Shaping a Minibinder Against a DUF2384 Domain Protein

The surface covered by this 72-residue minibinder was a largely helical face of a DUF2384 domain-containing protein from Pseudomonadota, with nonpolar patches lying among charged side chains. Every structure and every conclusion about binding here came from computational prediction, not measurement.

Target sequence: MHTEINDENNIKLTQAVMHTLDEWKLDGEQILSIMSLPENVKVRHLSKFRRTDAFPDTPEVTERFRHVIGIIDALATSYPTNPRMSIFWMARKSKKFKNRTPIQVIVEDKLEGLVTIRKHLDCSYDWFGDSN

Starting binder: PSREEMERIFQRRRIRRERLIEYLEERLERLEKEAENNSSPAKEGIKMVKIDLPTYRPIFKFLRKLEEEALQ

Predicted complex (target, then binder):
Amino acid sequence: MHTEINDENNIKLTQAVMHTLDEWKLDGEQILSIMSLPENVKVRHLSKFRRTDAFPDTPEVTERFRHVIGIIDALATSYPTNPRMSIFWMARKSKKFKNRTPIQVIVEDKLEGLVTIRKHLDCSYDWFGDSN
Amino acid sequence: PSREEMERIFQRRRIRRERLIEYLEERLERLEKEAENNSSPAKEGIKMVKIDLPTYRPIFKFLRKLEEEALQ
């Protein structure tokens, strides 16, 4: 199970997550914090996760990793023929998030922010996204 | 949720993931034809789709595996 994180599929999956975090305009310190990467991982080490390495498979990273993936999935499948709407939604302030963008919710609230955003997207997708 | 409800949710998500992949693949094919006429917007579009496809494919493969495990 742990060796699956460092195999080719896990490296590609890590690269996909890093690409998405970069699209959200997160800086290196924000990425370290949001993903709860181990203290021995510094900002200068993040480039390897874009190219050659999988994230470490600690319980903390794994949990956050899965929530980020769930958010990516919910966004992609909510706008399958208009992918620009995904970025717009993540960058748009909303009163339901106390006048914060979904990206700001994640940056400020960390794990609970990831859960908040994922639950909002999953609920909207499952019940209202294609039944209008 | 029941096993049946969970399976319906997973099936709906898989359909939407397949729709996105098909859309991107069709868009790439169209853009490649336009780029044969040396179109700069088509060449830029190709770069974006060539980033998007390898981003989504491993994510959807991973989610399929998790969903299958959840139904066991």

The binder's first helix brought R13 and R17 to the target's D122 and D73, and L20 to its A76 and P80. The second helix ran along the target's L13, A16, I69 and I72. Each mutant was compared with the reference, meaning the best design so far, which at first was the starting binder.

The binder was changed by F10->I, L20->V, F62->Y and K65->R. What followed for predicted binding was enhancement. I10 reached target F128, whereas F10 had made no lasting contact, and V20 covered target A76 and P80 as leucine had. Y62 still lay against target L13 and I69 but now hydrogen-bonded to target R66, plausibly a good use of a polar-tipped ring beside a charge. Position 65 stayed out of contact, while binder M6 settled onto target S124 and W127. No single swap could be credited, and all four were carried into the new reference.

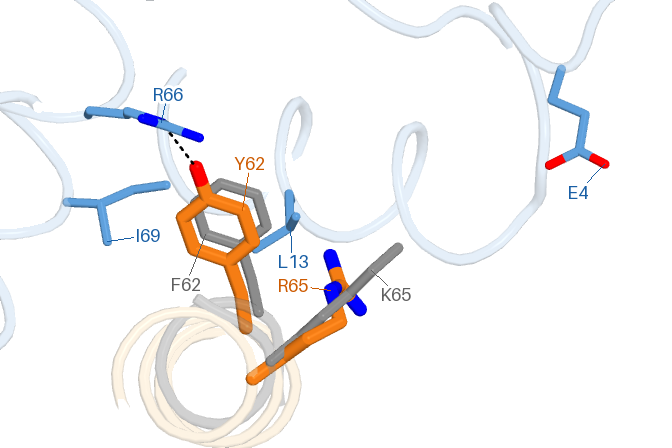
F62->Y and K65->R with target E4, L13, R66 and I69; in the close-ups, old side chains are gray, new ones orange and target residues blue. Dashes in these pictures mark polar contacts in a single prediction; the discussion ignores those that don't recur across predictions.

Basically, S2->Y, M6->I, R17->L and V20->L pushed predicted binding far downward. Leucine could not replace the salt bridge from R17 to target D73, and I6 lost methionine's hold on target S124 and W127. Y2 made no steady contact, and the binder shifted on the target. L20 still met target A76 and P80, so the losses at 6 and 17 were the more visible suspects. The reference stayed.

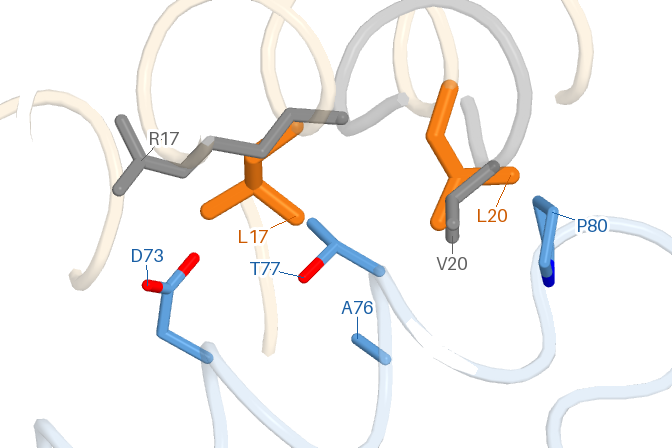
V20->L and R17->L with target D73, A76, T77 and P80.

The mutant with R17->Q and P58->S probably bound about equally well in the model. Glutamine traded the salt bridge to target D73 for a hydrogen bond and rested against target T77, suggesting that a neutral polar partner could serve this aspartate. Serine only grazed target K12 and L13, where proline had packed. Neither swap was kept.

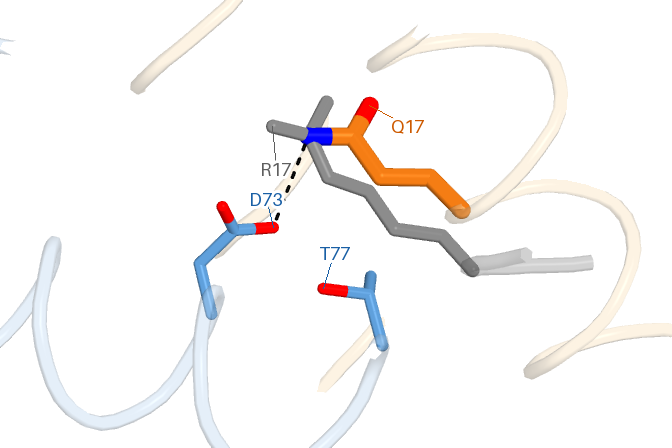
R17->Q with target D73 and T77.

The effect of P1->Y and R13->K on computed binding was neutral. Y1 made only glancing contact with target W127, which proline had leaned on. Lysine gave up arginine's hydrogen bond to target S124 but formed salt bridges with both D73 and D122, so the retained positive charge seemed sufficient between these target acids. The reference was unchanged.

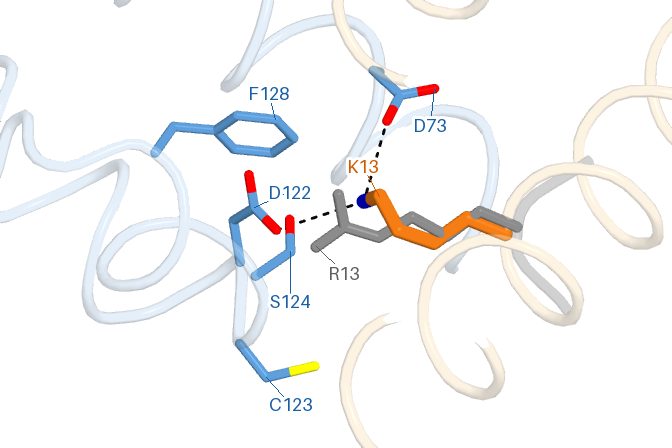
R13->K with target D73, D122, S124 and F128.

F60->M and L63->Y in the binder were expected to lower affinity for the target. M60 lost the ring's contact with target D73, and Y63 touched D73 but no longer I69. Nearby, binder Y56 left target I72 and binder Y62 lost its hydrogen bond to target R66. Despite new contacts around D73, the second helix apparently sat less well, and the mutant was dropped.

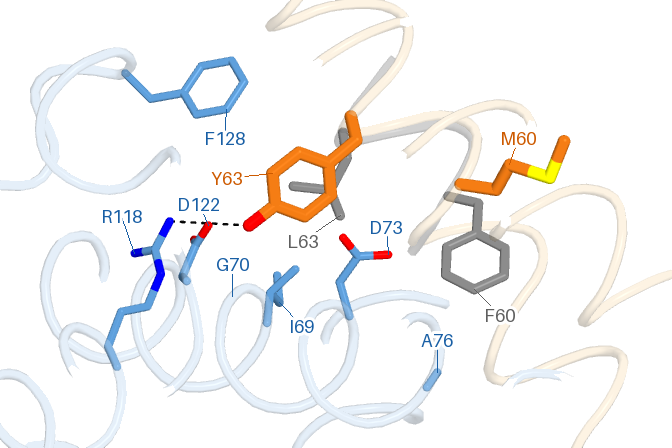
L63->Y and F60->M with target I69, G70, D73 and A76.

By prediction, the mutant with P1->D, R3->Q, L63->A and A70->V should have bound about as well as the reference. D1 and Q3 were clear of target W127, while V70 met target F128 as alanine had. A63 lost target I69 and only brushed D73, which suggested that leucine's bulk was dispensable, although new packing by binder I9 and I59 may have compensated. The swaps were not retained.

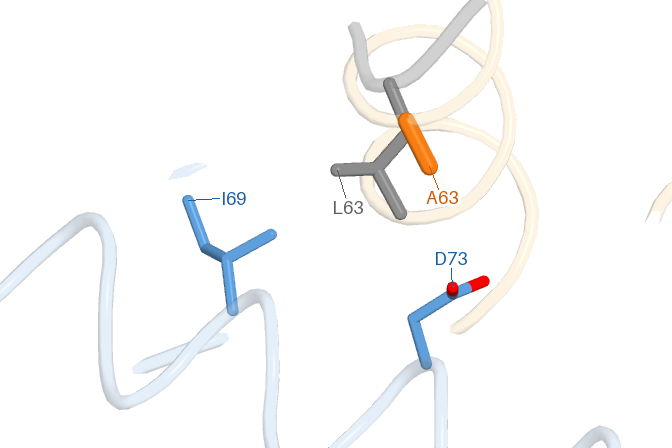
L63->A with target I69 and D73.

The binder next received V20->Y and I59->L, and a large impairment of predicted binding followed. Y20 still contacted target A76 and P80, but put a large ring where a small side chain had sufficed. L59 kept target I69 and I72 and lost A16. Leucine branches one carbon farther from the backbone than isoleucine, and may have filled this nonpolar patch less well. Either swap could have been responsible, and both were discarded.

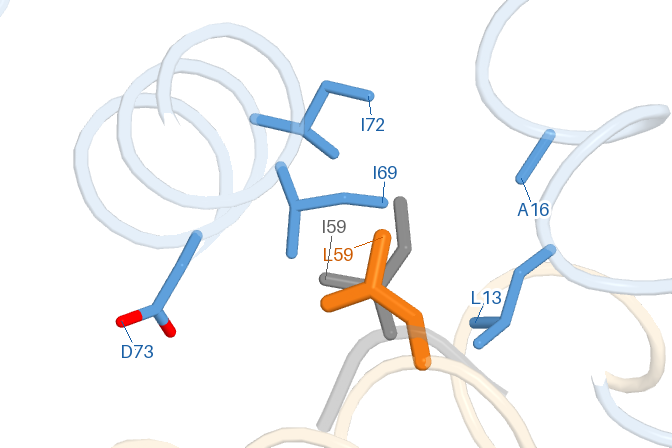
I59->L with target L13, A16, I69 and I72.

Basically, V20->T and F60->Y moved modelled binding downward. Threonine resembles valine with a hydroxyl in place of one methyl, and it hardly reached target A76 and P80, consistent with that spot preferring hydrocarbon. Y60 also loosened, only skimming target D73 and A76. The reference held.

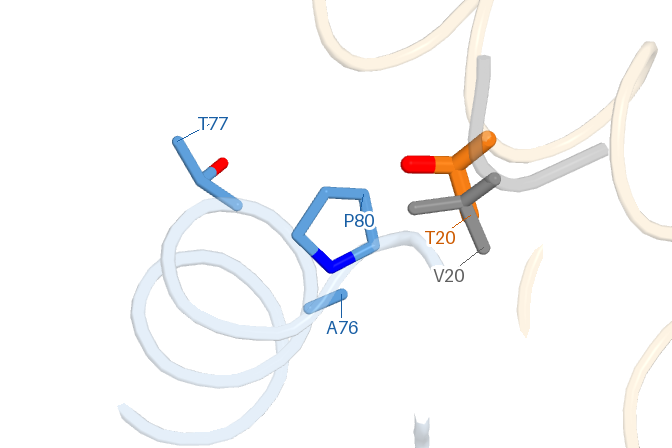
V20->T with target A76, T77 and P80.

The mutant with I9->F and I51->A probably bound better, according to the prediction. I9 had merely brushed target S124, whereas F9 spread across C123, S124 and W127. A51 largely gave up target H19, and binder R13 moved its hydrogen bond from target S124 to T77. The broad aromatic contact was the likelier source of the gain, though it was not tested alone. This mutant became the reference.

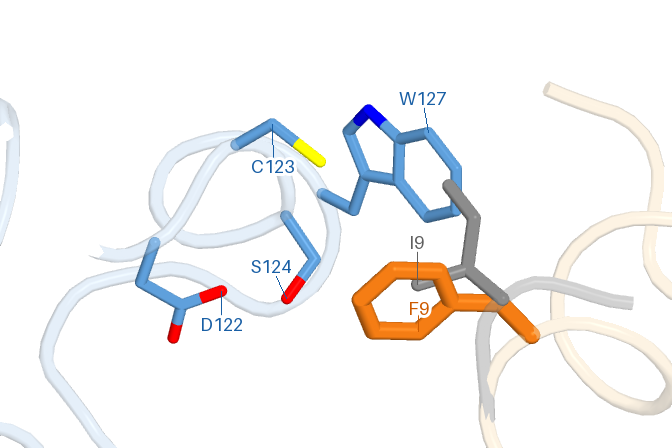
I9->F with target D122, C123, S124 and W127.

The predicted effect of R13->K and N37->A on binding was neutral. Lysine kept the salt bridge to target D73 and the hydrogen bond to T77, but lost D122, which arginine's wider charged group had also reached. Position 37 lay away from the interface. Lysine again seemed an adequate substitute, but the reference remained.

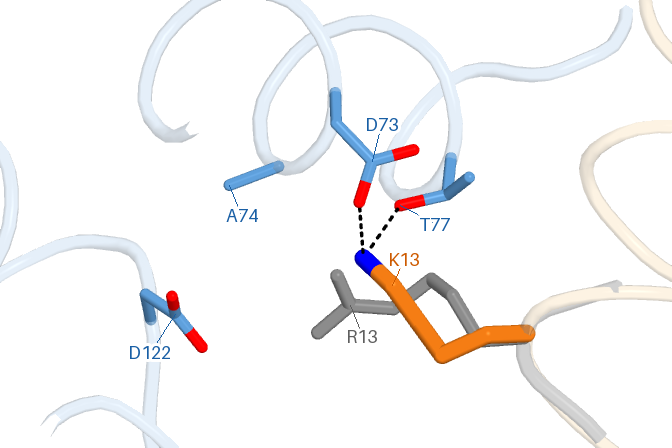
R13->K with target D73, A74, T77 and D122.

V20->I and D52->E were expected to lower affinity. I20 added target T77 to valine's contacts, while binder R13 lost its grip on that residue, perhaps through crowding. D52 had lain close to the like-charged target E23 but formed a salt bridge with target R84. The longer E52 left both and packed against target P83, so it shed an attraction along with a repulsion. Neither swap was adopted.

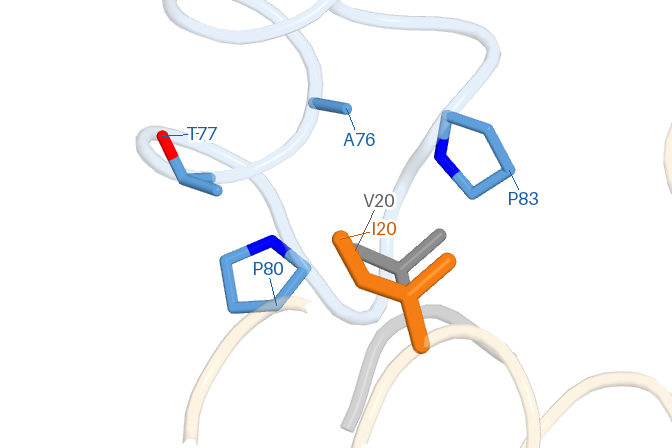
V20->I with target A76, T77 and P80.

In the model, the mutant with T55->N and F60->K should have bound much less tightly than the reference. N55 kept threonine's contacts with target A16 and H19, and K60 lost what had been only light contact with target D73 and A76. These changes hardly explained so large a drop. Binder Y56 and I59 did leave target I72 and I69, respectively, hinting that F60 had helped support its neighbors. The mutant was set aside.

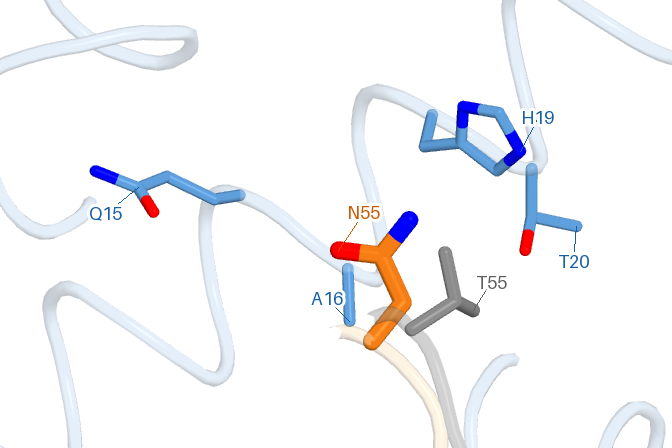
T55->N with target Q15, A16, H19 and T20.

The binder was altered by P1->V, R16->P, I59->M and L63->Y. The computed result was a severe impairment of binding. It took a different position on the target, and none of the new side chains made steady contact. Binder R16 had hydrogen-bonded to the backbone of target T77, and proline could not do so and tends to disrupt helices. Binder I59 and L63 had both rested on target I69. With so much lost together, the cause could not be assigned, and the reference stood.

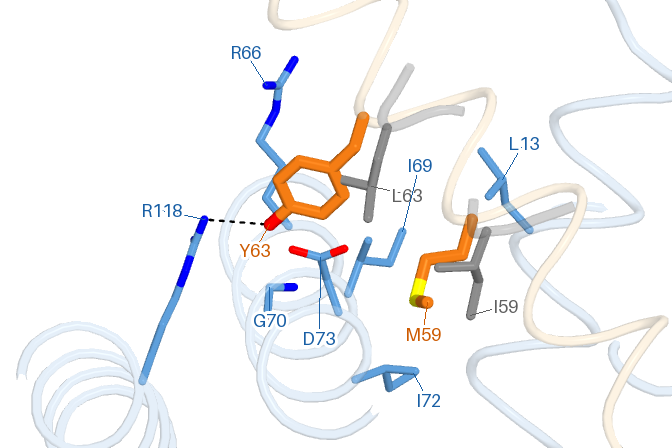
I59->M and L63->Y with target L13, I69, I72 and D73.

Basically, L24->A, P58->R, I59->V and F60->Y drove predicted binding sharply downward. A24 lost a faint contact with target P83, and Y60 packed against target D73. R58 hydrogen-bonded to target Q15 and the backbone of K12 but left L13. V59, like leucine earlier, missed target A16, adding to the suspicion that isoleucine's shape mattered here. None of the swaps was kept.

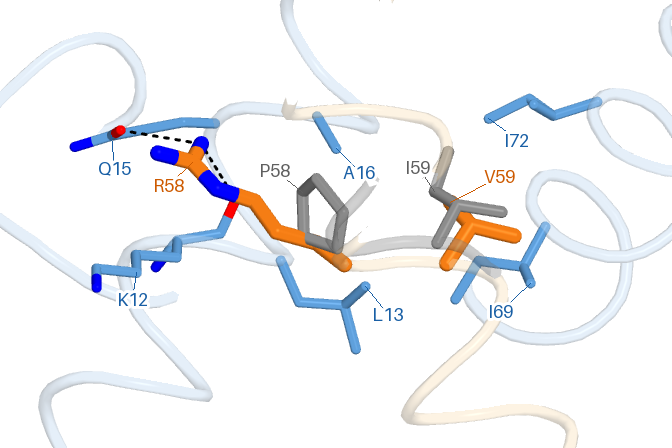
I59->V and P58->R with target K12, L13, Q15, A16, I69 and I72.

The mutant with R16->M and R17->E probably bound worse in the model. M16 preserved packing on target T77 and P80 but lost the hydrogen bond to the T77 backbone. E17 put a negative charge beside target D73, turning a salt bridge into a likely repulsion. Both changes could have contributed, and the mutant was not pursued.

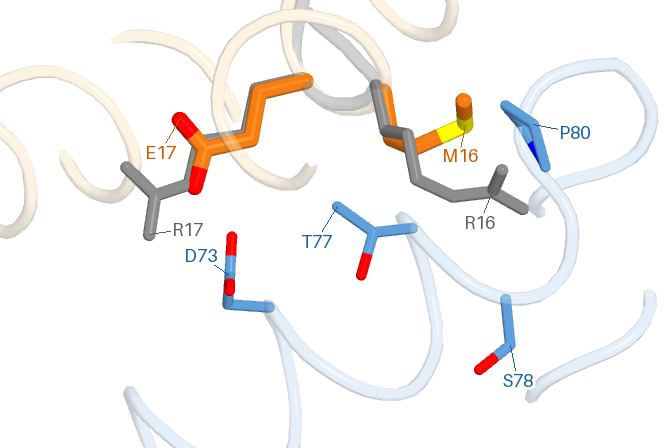
R16->M and R17->E with target D73, T77, S78 and P80.

The effect of M6->F and R65->H on modelled binding was neutral. Phenylalanine covered target W127 and F128 as methionine had, so either seemed to suit these rings. H65, unlike arginine, reached target I5, but binder E69 now approached the like-charged target E4, possibly offsetting that contact. The reference did not change.

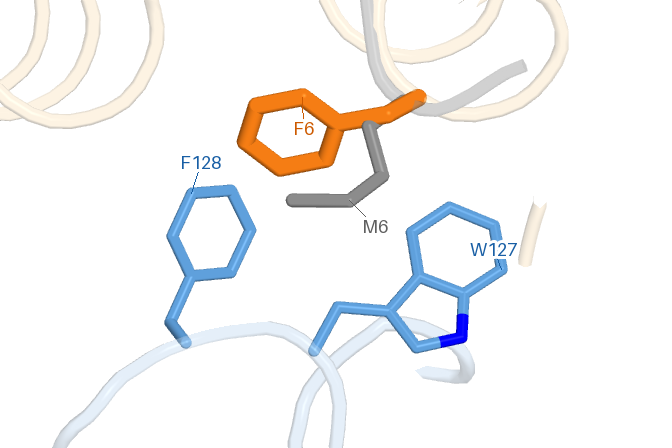
M6->F with target W127 and F128.

K61->N and L63->F were expected to leave affinity intact. Neither residue at 61 made steady contact. F63 kept leucine's contacts with target I69 and D73 and added G70. A ring could evidently fit, so size alone seemed not to explain the tyrosine mutants, whose hydroxyl or accompanying swaps may have been the problem. These swaps were not carried forward.

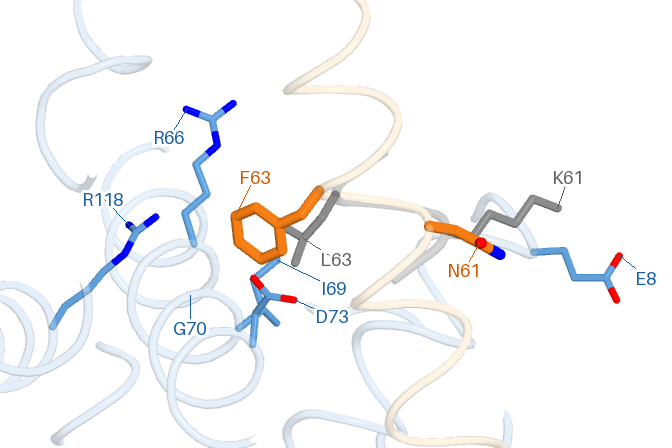
L63->F and K61->N with target R66, I69, G70 and D73.

The best design overall therefore carried I9->F, F10->I, L20->V, I51->A, F62->Y and K65->R. It was predicted to bind better than the starting binder, with a confidently modelled interface.

Final binder: PSREEMERFIQRRRIRRERVIEYLEERLERLEKEAENNSSPAKEGIKMVKADLPTYRPIFKYLRRLEEEALQ

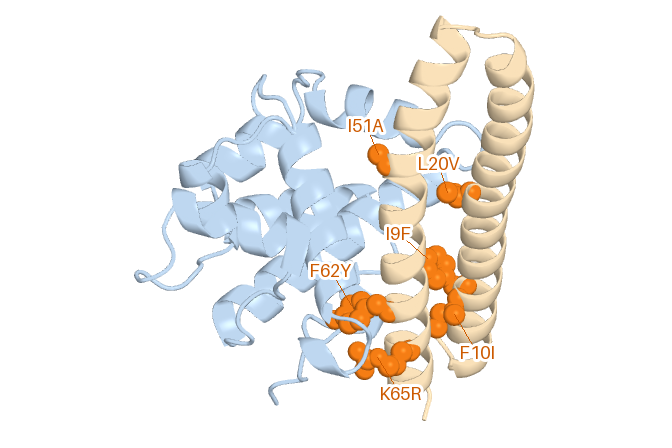
The whole final complex, with the target pale blue, the binder pale orange and side chains that differ from the start as orange spheres.

The predictions favored nonpolar cover at several places on this target, although every position was judged alongside other swaps. Binder F9, I10 and methionine or phenylalanine at 6 covered the patch around target W127 and F128. A small hydrophobic valine at binder position 20 suited target A76 and P80. On the second helix, I59 spanned target A16, I69 and I72, flanked by T55 and Y56, while Y62 combined packing on target L13 and I69 with a hydrogen bond to R66.

The target's acids appeared to want complementary partners: arginine or lysine at binder position 13 near D73 and D122, and arginine or glutamine at 17 for D73. Binder R16 supplied a hydrogen bond to the target's T77 backbone, and binder D52 paired with target R84. Binder position 63 tolerated leucine, alanine or phenylalanine. The predictions argued against larger or polar residues at binder position 20, replacing I59 or F60, tyrosine at 63, proline in the helix at 16, and a hydrophobic or acidic side chain at 17.